# Fitting a nanobody to KdsD

How does a binder grip a surface where charged side chains lie beside small nonpolar patches? Burying a charge costs it its water, so polar partners must compensate, while nonpolar patches need a matching shape. Our target, arabinose 5-phosphate isomerase KdsD from Alphaproteobacteria, poses both problems.

Target sequence: MRIERVLRDKGGDVLTITPGAKVSQAAAMLSEKRIGALIVCEKGGGPEGILSERDIVRELGRSGAGCLDTPVSELMTAKIESCAKDDALDAVLTKMTEGRFRHMPVIENGQMIGLVSIGDVVKARLSELAMERDALQGMVMGH

Starting nanobody: EVQLVESGGGVVQPGGSLRLSCVASRILVSLNRWAWYRQTPGNQRDWLATILISGSQTYADSVKGRFTVSRDNAKNTVYLQMNSLRPEDTALYYCRDSDNKYWGQGTLVTVSS

Modelled complex:
Amino acid sequence: MRIERVLRDKGGDVLTITPGAKVSQAAAMLSEKRIGALIVCEKGGGPEGILSERDIVRELGRSGAGCLDTPVSELMTAKIESCAKDDALDAVLTKMTEGRFRHMPVIENGQMIGLVSIGDVVKARLSELAMERDALQGMVMGH
Amino acid sequence: EVQLVESGGGVVQPGGSLRLSCVASRILVSLNRWAWYRQTPGNQRDWLATILISGSQTYADSVKGRFTVSRDNAKNTVYLQMNSLRPEDTALYYCRDSDNKYWGQGTLVTVSS
């Protein structure tokens, strides 16, 4: 199963925010849209970073509520890893776990086509393993 | 270890200008995002400006149009050009490597007549 299947199942829309926007604006957007991360980019520009709920919570814990007035570009993860739609689920999951990335943009031909979370990939991998189990049980049963 | 050394602070009259420098060691300025902050006694550090790896710049509303962040990769230095200085700009100014979370020791700017 490939990353393309994950994007098809979750939808392809990726929400973005500009680097200069305040962290409070990002928090409001994450809450309103019920999503875990935003892509940080200028209008018409490529991705410059990712800002997650975890990034905001970590900074609130470390620095207090004053961080809400800083720009997204200060809290974001600026050095991001990407994947392709044809990448295998287990390869992407390994990359996420070894690199400790919880989100990865999906890039095709230099263009971002979606964003996957570790939860998305895990859910898809569990479904794949369940199908493999059912197939093996069918073989054992003489089919 | 990364070291950040700010310089260029001093005493200046209202309406004056200063250029702050931040020289980085053991890290390339071109590869990270850099920020300037300032702190007055009894307060948290306030964000002023950031320059991204792409070269894009962002500014706090309080300094937009008066301050300019820039970098010189050949000198491995980040700058803050401060124009039209006001007494409320009096503070200890810090350079920050925003990727690695390192701070300099700060340079004092005093704006008074």

All structures and outcomes here are computed predictions, not measurements. Numbering is sequential along each chain. Every edit is in the binder, and the parent is the best design so far.

At the start, binder Tyr37, Thr50, Arg96 and Ser98 surround target Glu74, while the binder's CDR2 loop also meets target Pro19 and Glu48.

## 1. p.Arg96Glu

Q: Should we consider p.Arg96Glu a downgrade from the parent?

A: Yes, a large predicted downgrade. Arg96 in CDR3 forms a salt bridge with target Glu74, and the mutant cannot be placed reliably. Replacing attraction with repulsion between carboxylates is the likely cause.

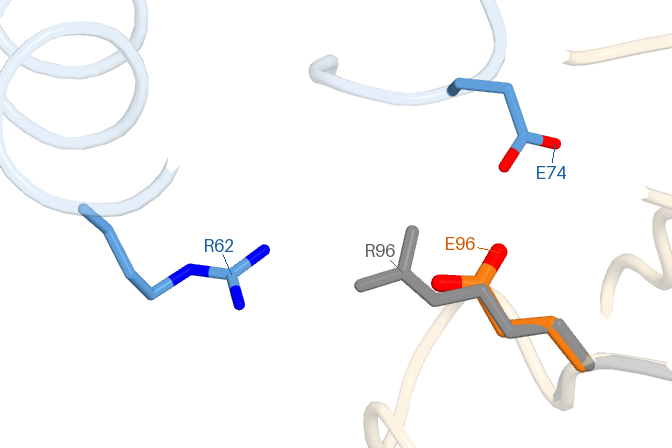
Here p.Arg96Glu is laid onto the parent's pose, with the old side chain gray, the new one orange and target Arg62 and Glu74 blue. Throughout, dashed lines are the polar contacts of just the one model drawn; the text counts only contacts that most of the models share.

## 2. p.Thr50Tyr/p.Leu52Asp

Q: Is p.Thr50Tyr/p.Leu52Asp a better binder than the parent?

A: No, it is predicted to be poorer. In CDR2, Thr50 hydrogen-bonds to target Glu74, and Leu52 rests against target Pro19 and Met76. The mutant's placement is uncertain. Aspartate may suit that nonpolar patch badly, but we cannot separate the edits.

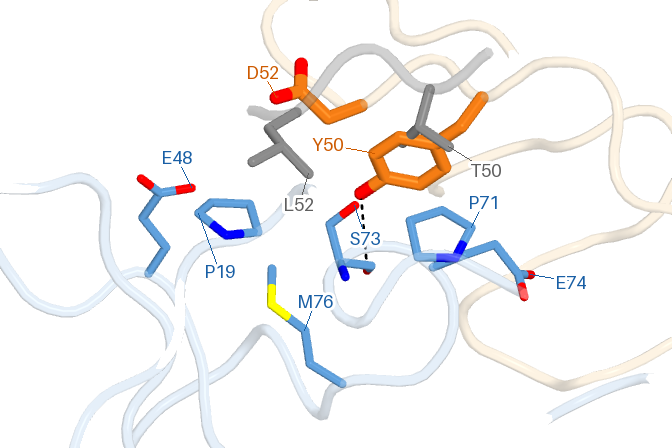
The p.Thr50Tyr/p.Leu52Asp edits appear with target Pro19, Glu48, Glu74 and Met76.

## 3. p.Leu28Pro/p.Leu31Gly

Q: What is the verdict on p.Leu28Pro/p.Leu31Gly?

A: Favorable: stronger predicted binding, and this becomes the parent. Before and after, CDR1 position 28 has no stable contact and position 31 only grazes target Lys79. Elsewhere, binder Ser56 gains a hydrogen bond to target Glu48. The pair may act indirectly, through loop shape.

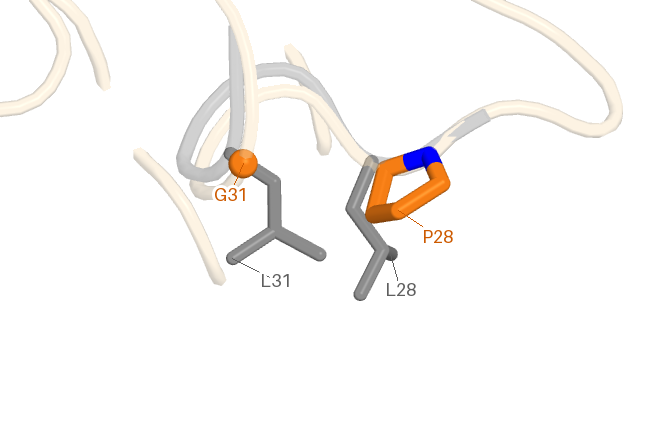
The p.Leu28Pro/p.Leu31Gly edits have no target residue near enough to draw.

## 4. p.Trp34Met

Q: Is p.Trp34Met a step down?

A: No, it is predicted to be a lateral move, and the parent stays. Neither side chain at this CDR1 position steadily touches the target, which may explain the indifference.

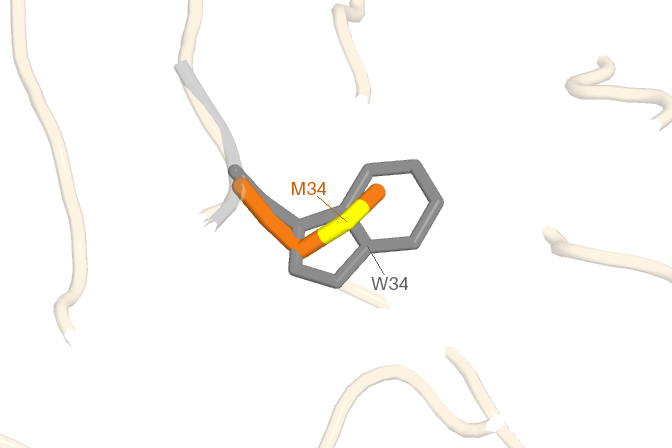
The p.Trp34Met edit appears with no target residue in drawing range.

## 5. p.Arg33Ser/p.Lys101Arg

Q: Does p.Arg33Ser/p.Lys101Arg bind better than the parent?

A: No, it is expected to bind far more poorly. Arg33 in CDR1 hydrogen-bonds to the backbone of target Ser73 and Met76, while Lys101 in CDR3 sits near the likewise positive target Arg62. No dependable arrangement emerges for the mutant. Serine may cover too little surface, or arginine may fit badly at 101.

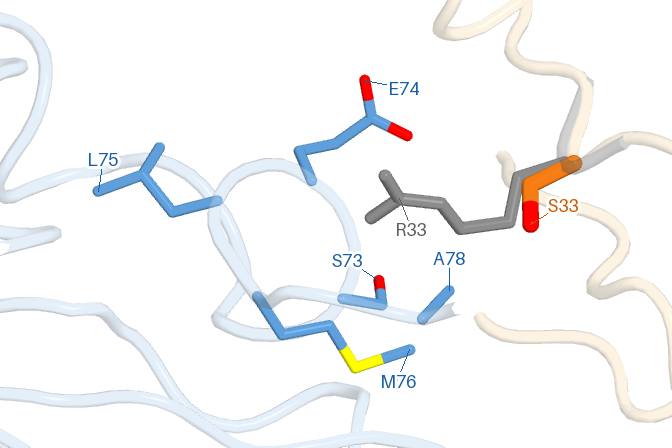
Here p.Arg33Ser is overlaid on the parent's pose beside target Ser73, Met76 and Ala78.

## 6. p.Ser54Tyr/p.Ser98Phe

Q: How should we judge p.Ser54Tyr/p.Ser98Phe?

A: Unfavorably: modelled binding is much weaker. Ser54 in CDR2 hydrogen-bonds to target Glu48, as Ser98 in CDR3 does to target Glu74. The mutant's contacts are unresolved. Small hydroxyls fit neatly against carboxylates, and either ring could crowd its site.

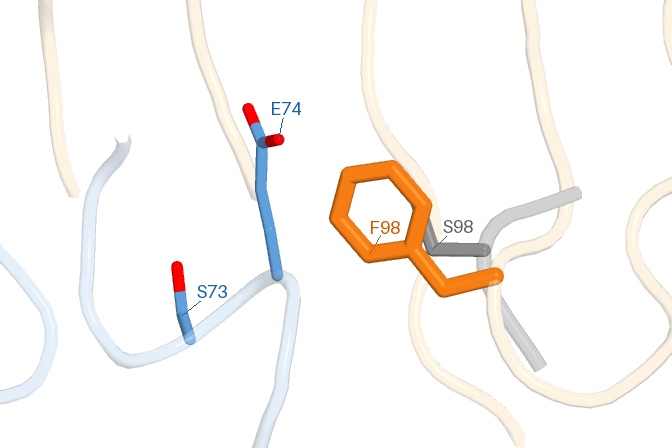
The p.Ser98Phe edit appears with target Ser73 and Glu74.

## 7. p.Leu52Lys/p.Ser98Leu

Q: Would you call p.Leu52Lys/p.Ser98Leu a downgrade?

A: Yes, a steep one in the prediction. Binder Leu52 lies against target Pro19 and Glu48, and lysine puts a charge there. Leucine at 98 cannot supply serine's hydrogen bond to target Glu74. Either change might explain why the mutant finds no convincing position.

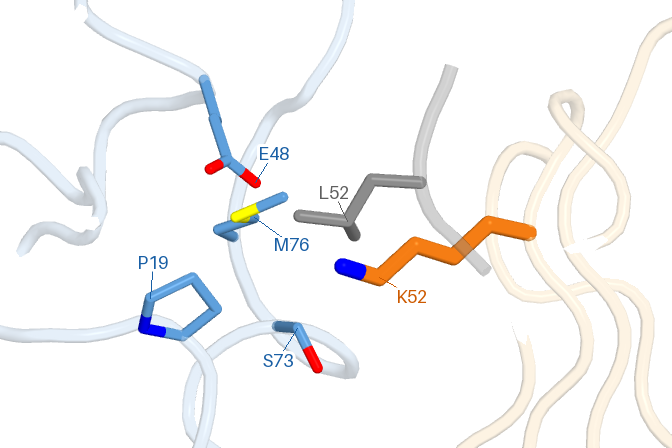
The p.Leu52Lys edit is shown with target Pro19, Glu48, Ser73 and Met76.

## 8. p.Gly31Pro/p.Thr58Gln/p.Ser98Asn

Q: Does p.Gly31Pro/p.Thr58Gln/p.Ser98Asn outdo the parent?

A: No, it is computed to be a far poorer binder. Binder Gly31 skims target Lys79, Thr58 in CDR2 sits on target Pro19 and Gly20, and binder Ser98 bonds to target Glu74. The mutant has no trustworthy placement. Glutamine and asparagine remain polar, so their length may matter, though proline could also distort CDR1.

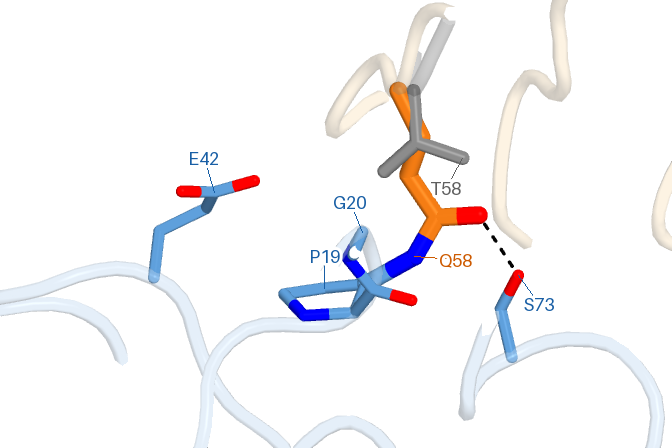
The p.Thr58Gln edit appears with target Pro19, Gly20, Glu42 and Ser73.

## 9. p.Gly31Arg/p.Ala35Glu/p.Ser98Ala

Q: What is the binding verdict on p.Gly31Arg/p.Ala35Glu/p.Ser98Ala?

A: Unfavorable: much weaker predicted binding. Binder Gly31 and Ala35 only brush target Lys79 and Glu74, respectively, so each new charge could meet its like. Alanine also removes binder Ser98's hydroxyl. Any of these could contribute, and the mutant's geometry is uncertain.

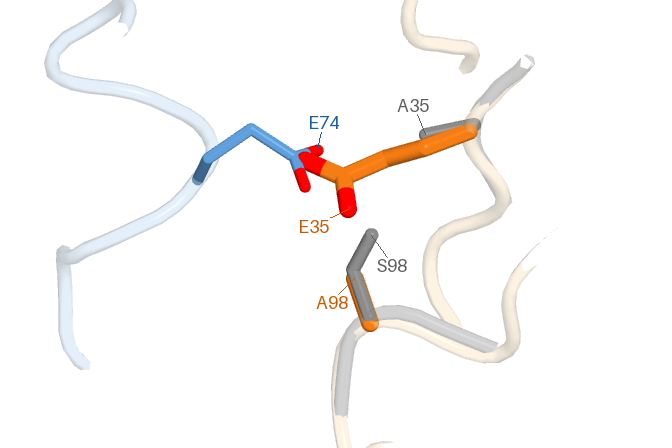
Here p.Ala35Glu/p.Ser98Ala is laid onto the parent's pose beside target Glu74.

## 10. p.Ser56Pro

Q: Does p.Ser56Pro set us back?

A: No, the prediction is essentially level, and we keep the parent. In CDR2, Ser56's hydrogen bond to target Glu48 gives way to faint contact with target Glu42 and Glu48. Binder Lys101 also leaves the vicinity of target Arg62. The bond may be dispensable, or the changes may cancel.

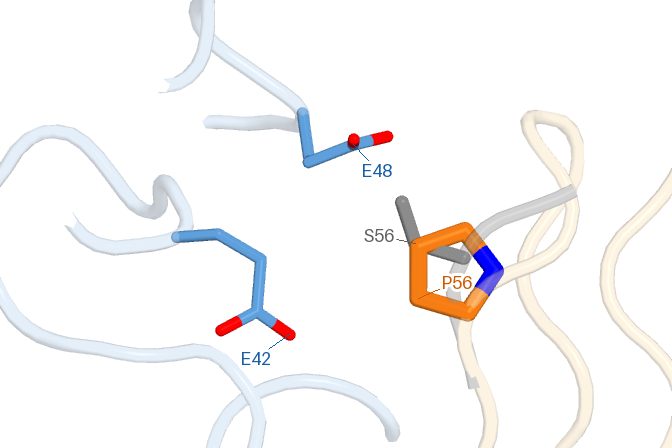
The p.Ser56Pro edit is shown with target Glu42 and Glu48.

## 11. p.Thr50Phe

Q: Is p.Thr50Phe a better binder than the parent?

A: Yes, it is predicted to be better, and it becomes the parent. Threonine's hydrogen bond to target Glu74 is traded for a ring lying against target Pro71, Ser73 and Glu74. Broader packing plausibly repays the loss.

The surroundings shift too. Binder Thr58 gains a hydrogen bond to target Glu42, and binder Lys101 bonds to target Glu74's backbone while leaving target Arg62. Binder Asn32 loses its bond to target Lys79.

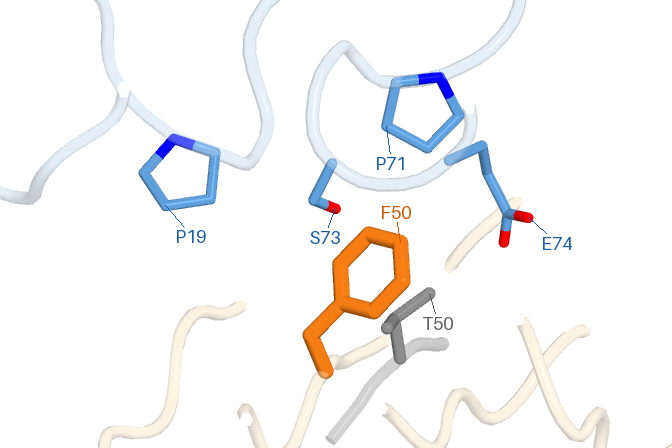
The p.Thr50Phe edit appears with target Pro19, Pro71, Ser73 and Glu74.

## 12. p.Arg33Val/p.Phe50Thr/p.Ser56Asn

Q: Should p.Arg33Val/p.Phe50Thr/p.Ser56Asn count as a downgrade?

A: No, it is a large predicted upgrade and our new parent. Binder Asn56 hydrogen-bonds to target Glu48, which the parent's serine only grazes. Val33 gives up arginine's backbone bonds for light contact with target Ser73, Met76 and Ala78, and the restored Thr50 merely brushes target Ser73.

Binder Arg96 and Ser98 now press against target Glu74, although Arg96 also nears target Arg62. Smaller side chains may let CDR3 settle closer, but no single edit can take the credit.

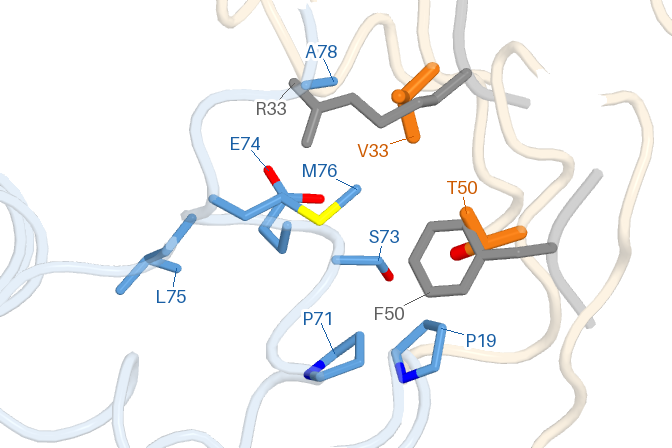
The p.Arg33Val/p.Phe50Thr edits appear with target Pro71, Ser73, Glu74, Met76 and Ala78.

## 13. p.Ile53Trp/p.Thr58Leu

Q: Does p.Ile53Trp/p.Thr58Leu improve on the parent?

A: No, its modelled binding is far poorer. In CDR2, Ile53 rests on target Ala78, whereas tryptophan lies against target Glu48 and bonds to its backbone. Leu58 keeps threonine's contact with target Pro19 and adds target Gly20. However, target Glu74 loses its packing with binder Arg96 and its salt bridge with binder Lys101, which may outweigh the gains.

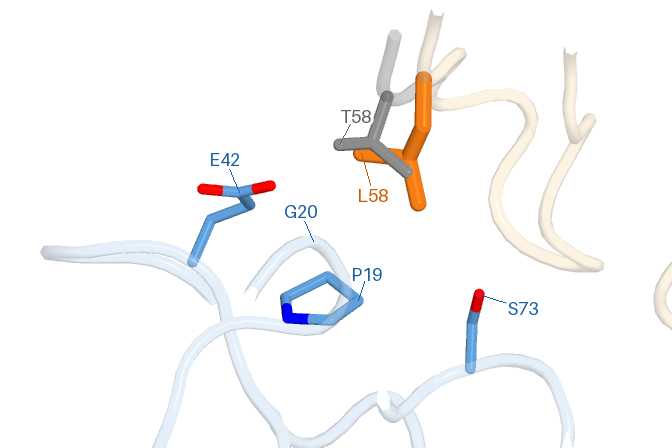
The p.Thr58Leu edit is shown with target Pro19, Gly20, Glu42 and Ser73.

## 14. p.Val33Pro/p.Asp99Pro

Q: What verdict does p.Val33Pro/p.Asp99Pro receive?

A: Unfavorable: much weaker computed binding. Binder Pro33 settles against target Ala78, which valine only skims, while CDR3 position 99 loses its faint touch there. Binder Arg96 and Ser98 stop packing against target Glu74, and binder Lys101's salt bridge disappears. Proline restricts the backbone, so either edit may displace CDR3.

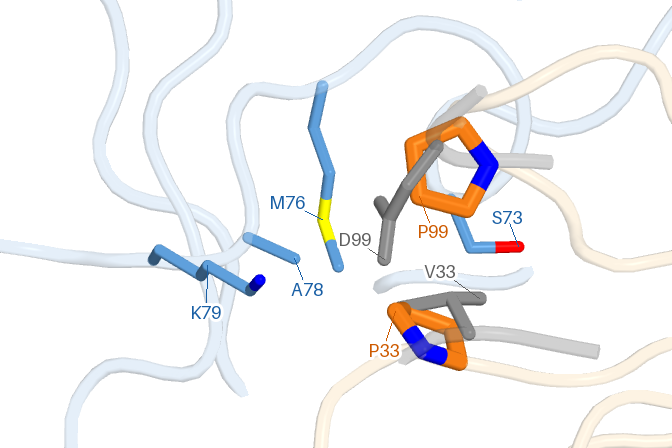
The p.Val33Pro/p.Asp99Pro edits appear with target Ser73, Met76, Ala78 and Lys79.

## 15. p.Thr58Trp

Q: Is p.Thr58Trp a downgrade from the parent?

A: Yes, the predicted drop is large. Binder Thr58 fits against target Pro19, and with tryptophan no reliable complex emerges. This edit stands alone, so the loss belongs to position 58, where the ring is probably too bulky.

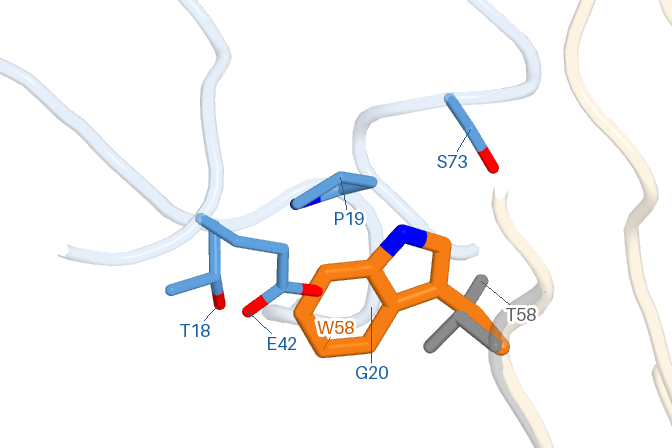
Here p.Thr58Trp is overlaid on the parent's pose near target Thr18, Pro19, Gly20 and Glu42.

## 16. p.Thr58Tyr/p.Ser98Lys

Q: Would p.Thr58Tyr/p.Ser98Lys make a better binder?

A: No, it is predicted to make a far poorer one. Binder Thr58 meets target Pro19, and binder Ser98 both bonds to and nestles against target Glu74. The mutant's contacts cannot be assigned. Lysine offers a complementary charge, but either replacement may be too large.

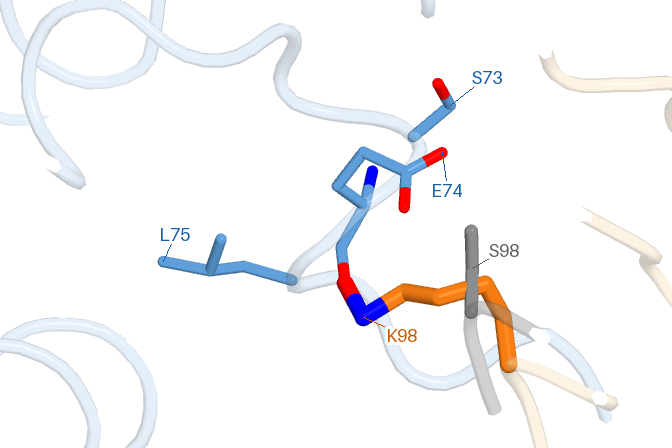
The p.Ser98Lys edit appears with target Ser73, Glu74 and Leu75.

## 17. p.Asn32Asp/p.Thr58Asn/p.Asp99Tyr

Q: What is the verdict on p.Asn32Asp/p.Thr58Asn/p.Asp99Tyr?

A: Unfavorable: binding is expected to be much weaker. In this parent, CDR1's Asn32 hydrogen-bonds to target Lys79, binder Thr58 touches target Pro19, and binder Asp99 grazes target Ala78. The mutant's position is unsettled, although aspartate could in principle pair with lysine. The contacts do not identify a cause.

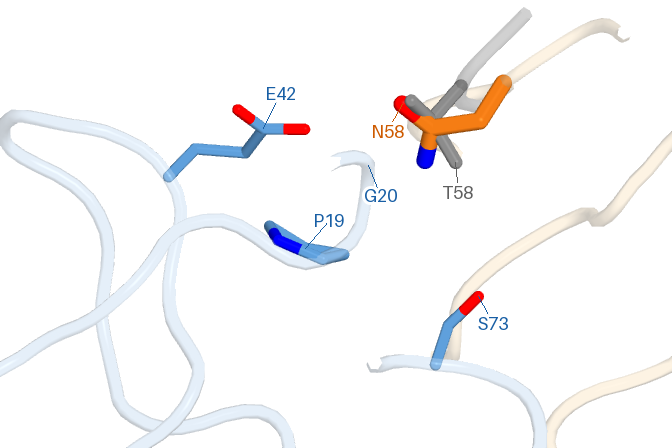
The p.Thr58Asn edit is shown with target Pro19, Gly20, Glu42 and Ser73.

## What this target asks of a binder

The best design is mutant 12, predicted to bind far better than the start. Its net edits are p.Leu28Pro/p.Leu31Gly/p.Arg33Val/p.Ser56Asn.

Final sequence: EVQLVESGGGVVQPGGSLRLSCVASRIPVSGNVWAWYRQTPGNQRDWLATILISGNQTYADSVKGRFTVSRDNAKNTVYLQMNSLRPEDTALYYCRDSDNKYWGQGTLVTVSS

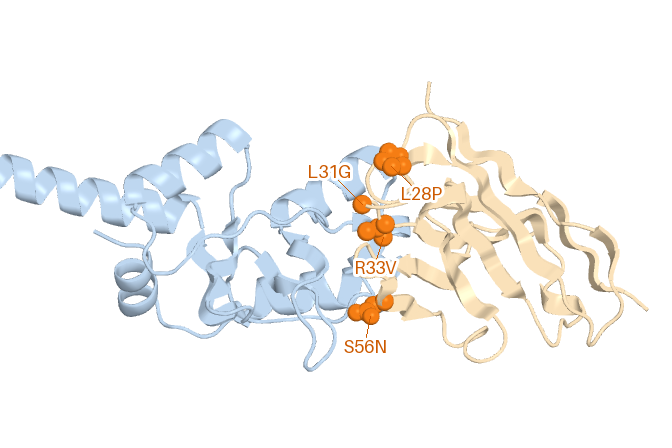
The whole final complex shows the target in pale blue, the binder in pale orange and side chains that differ from the start as orange spheres.

The predictions favor surrounding target Glu74 with positive charges, from binder Arg96 and Lys101, and hydroxyls, from binder Tyr37 and Ser98. Target Glu48 takes compact hydrogen-bond donors, binder Ser54 and Asn56, and target Lys79 pairs with binder Asn32. Nonpolar packing completes the interface: binder Leu52 and Thr58 on target Pro19, binder Trp47 on target Pro71, and binder Ile53 on target Ala78. Binder position 50 accepts threonine or phenylalanine, and valine serves at 33 alongside its companion edits.

The predictions disfavor a negative charge at binder position 96 and tryptophan at 58, each tested alone. Every other mutant that replaces Thr58 or Ser98 also falls far behind, and those with a charge at 52 or prolines at 33 and 99 lose ground, though all of these combine edits. On this evidence, the favored binder keeps a small threonine at 58 and serine at 98, and avoids gaining contacts elsewhere at the expense of those around target Glu74.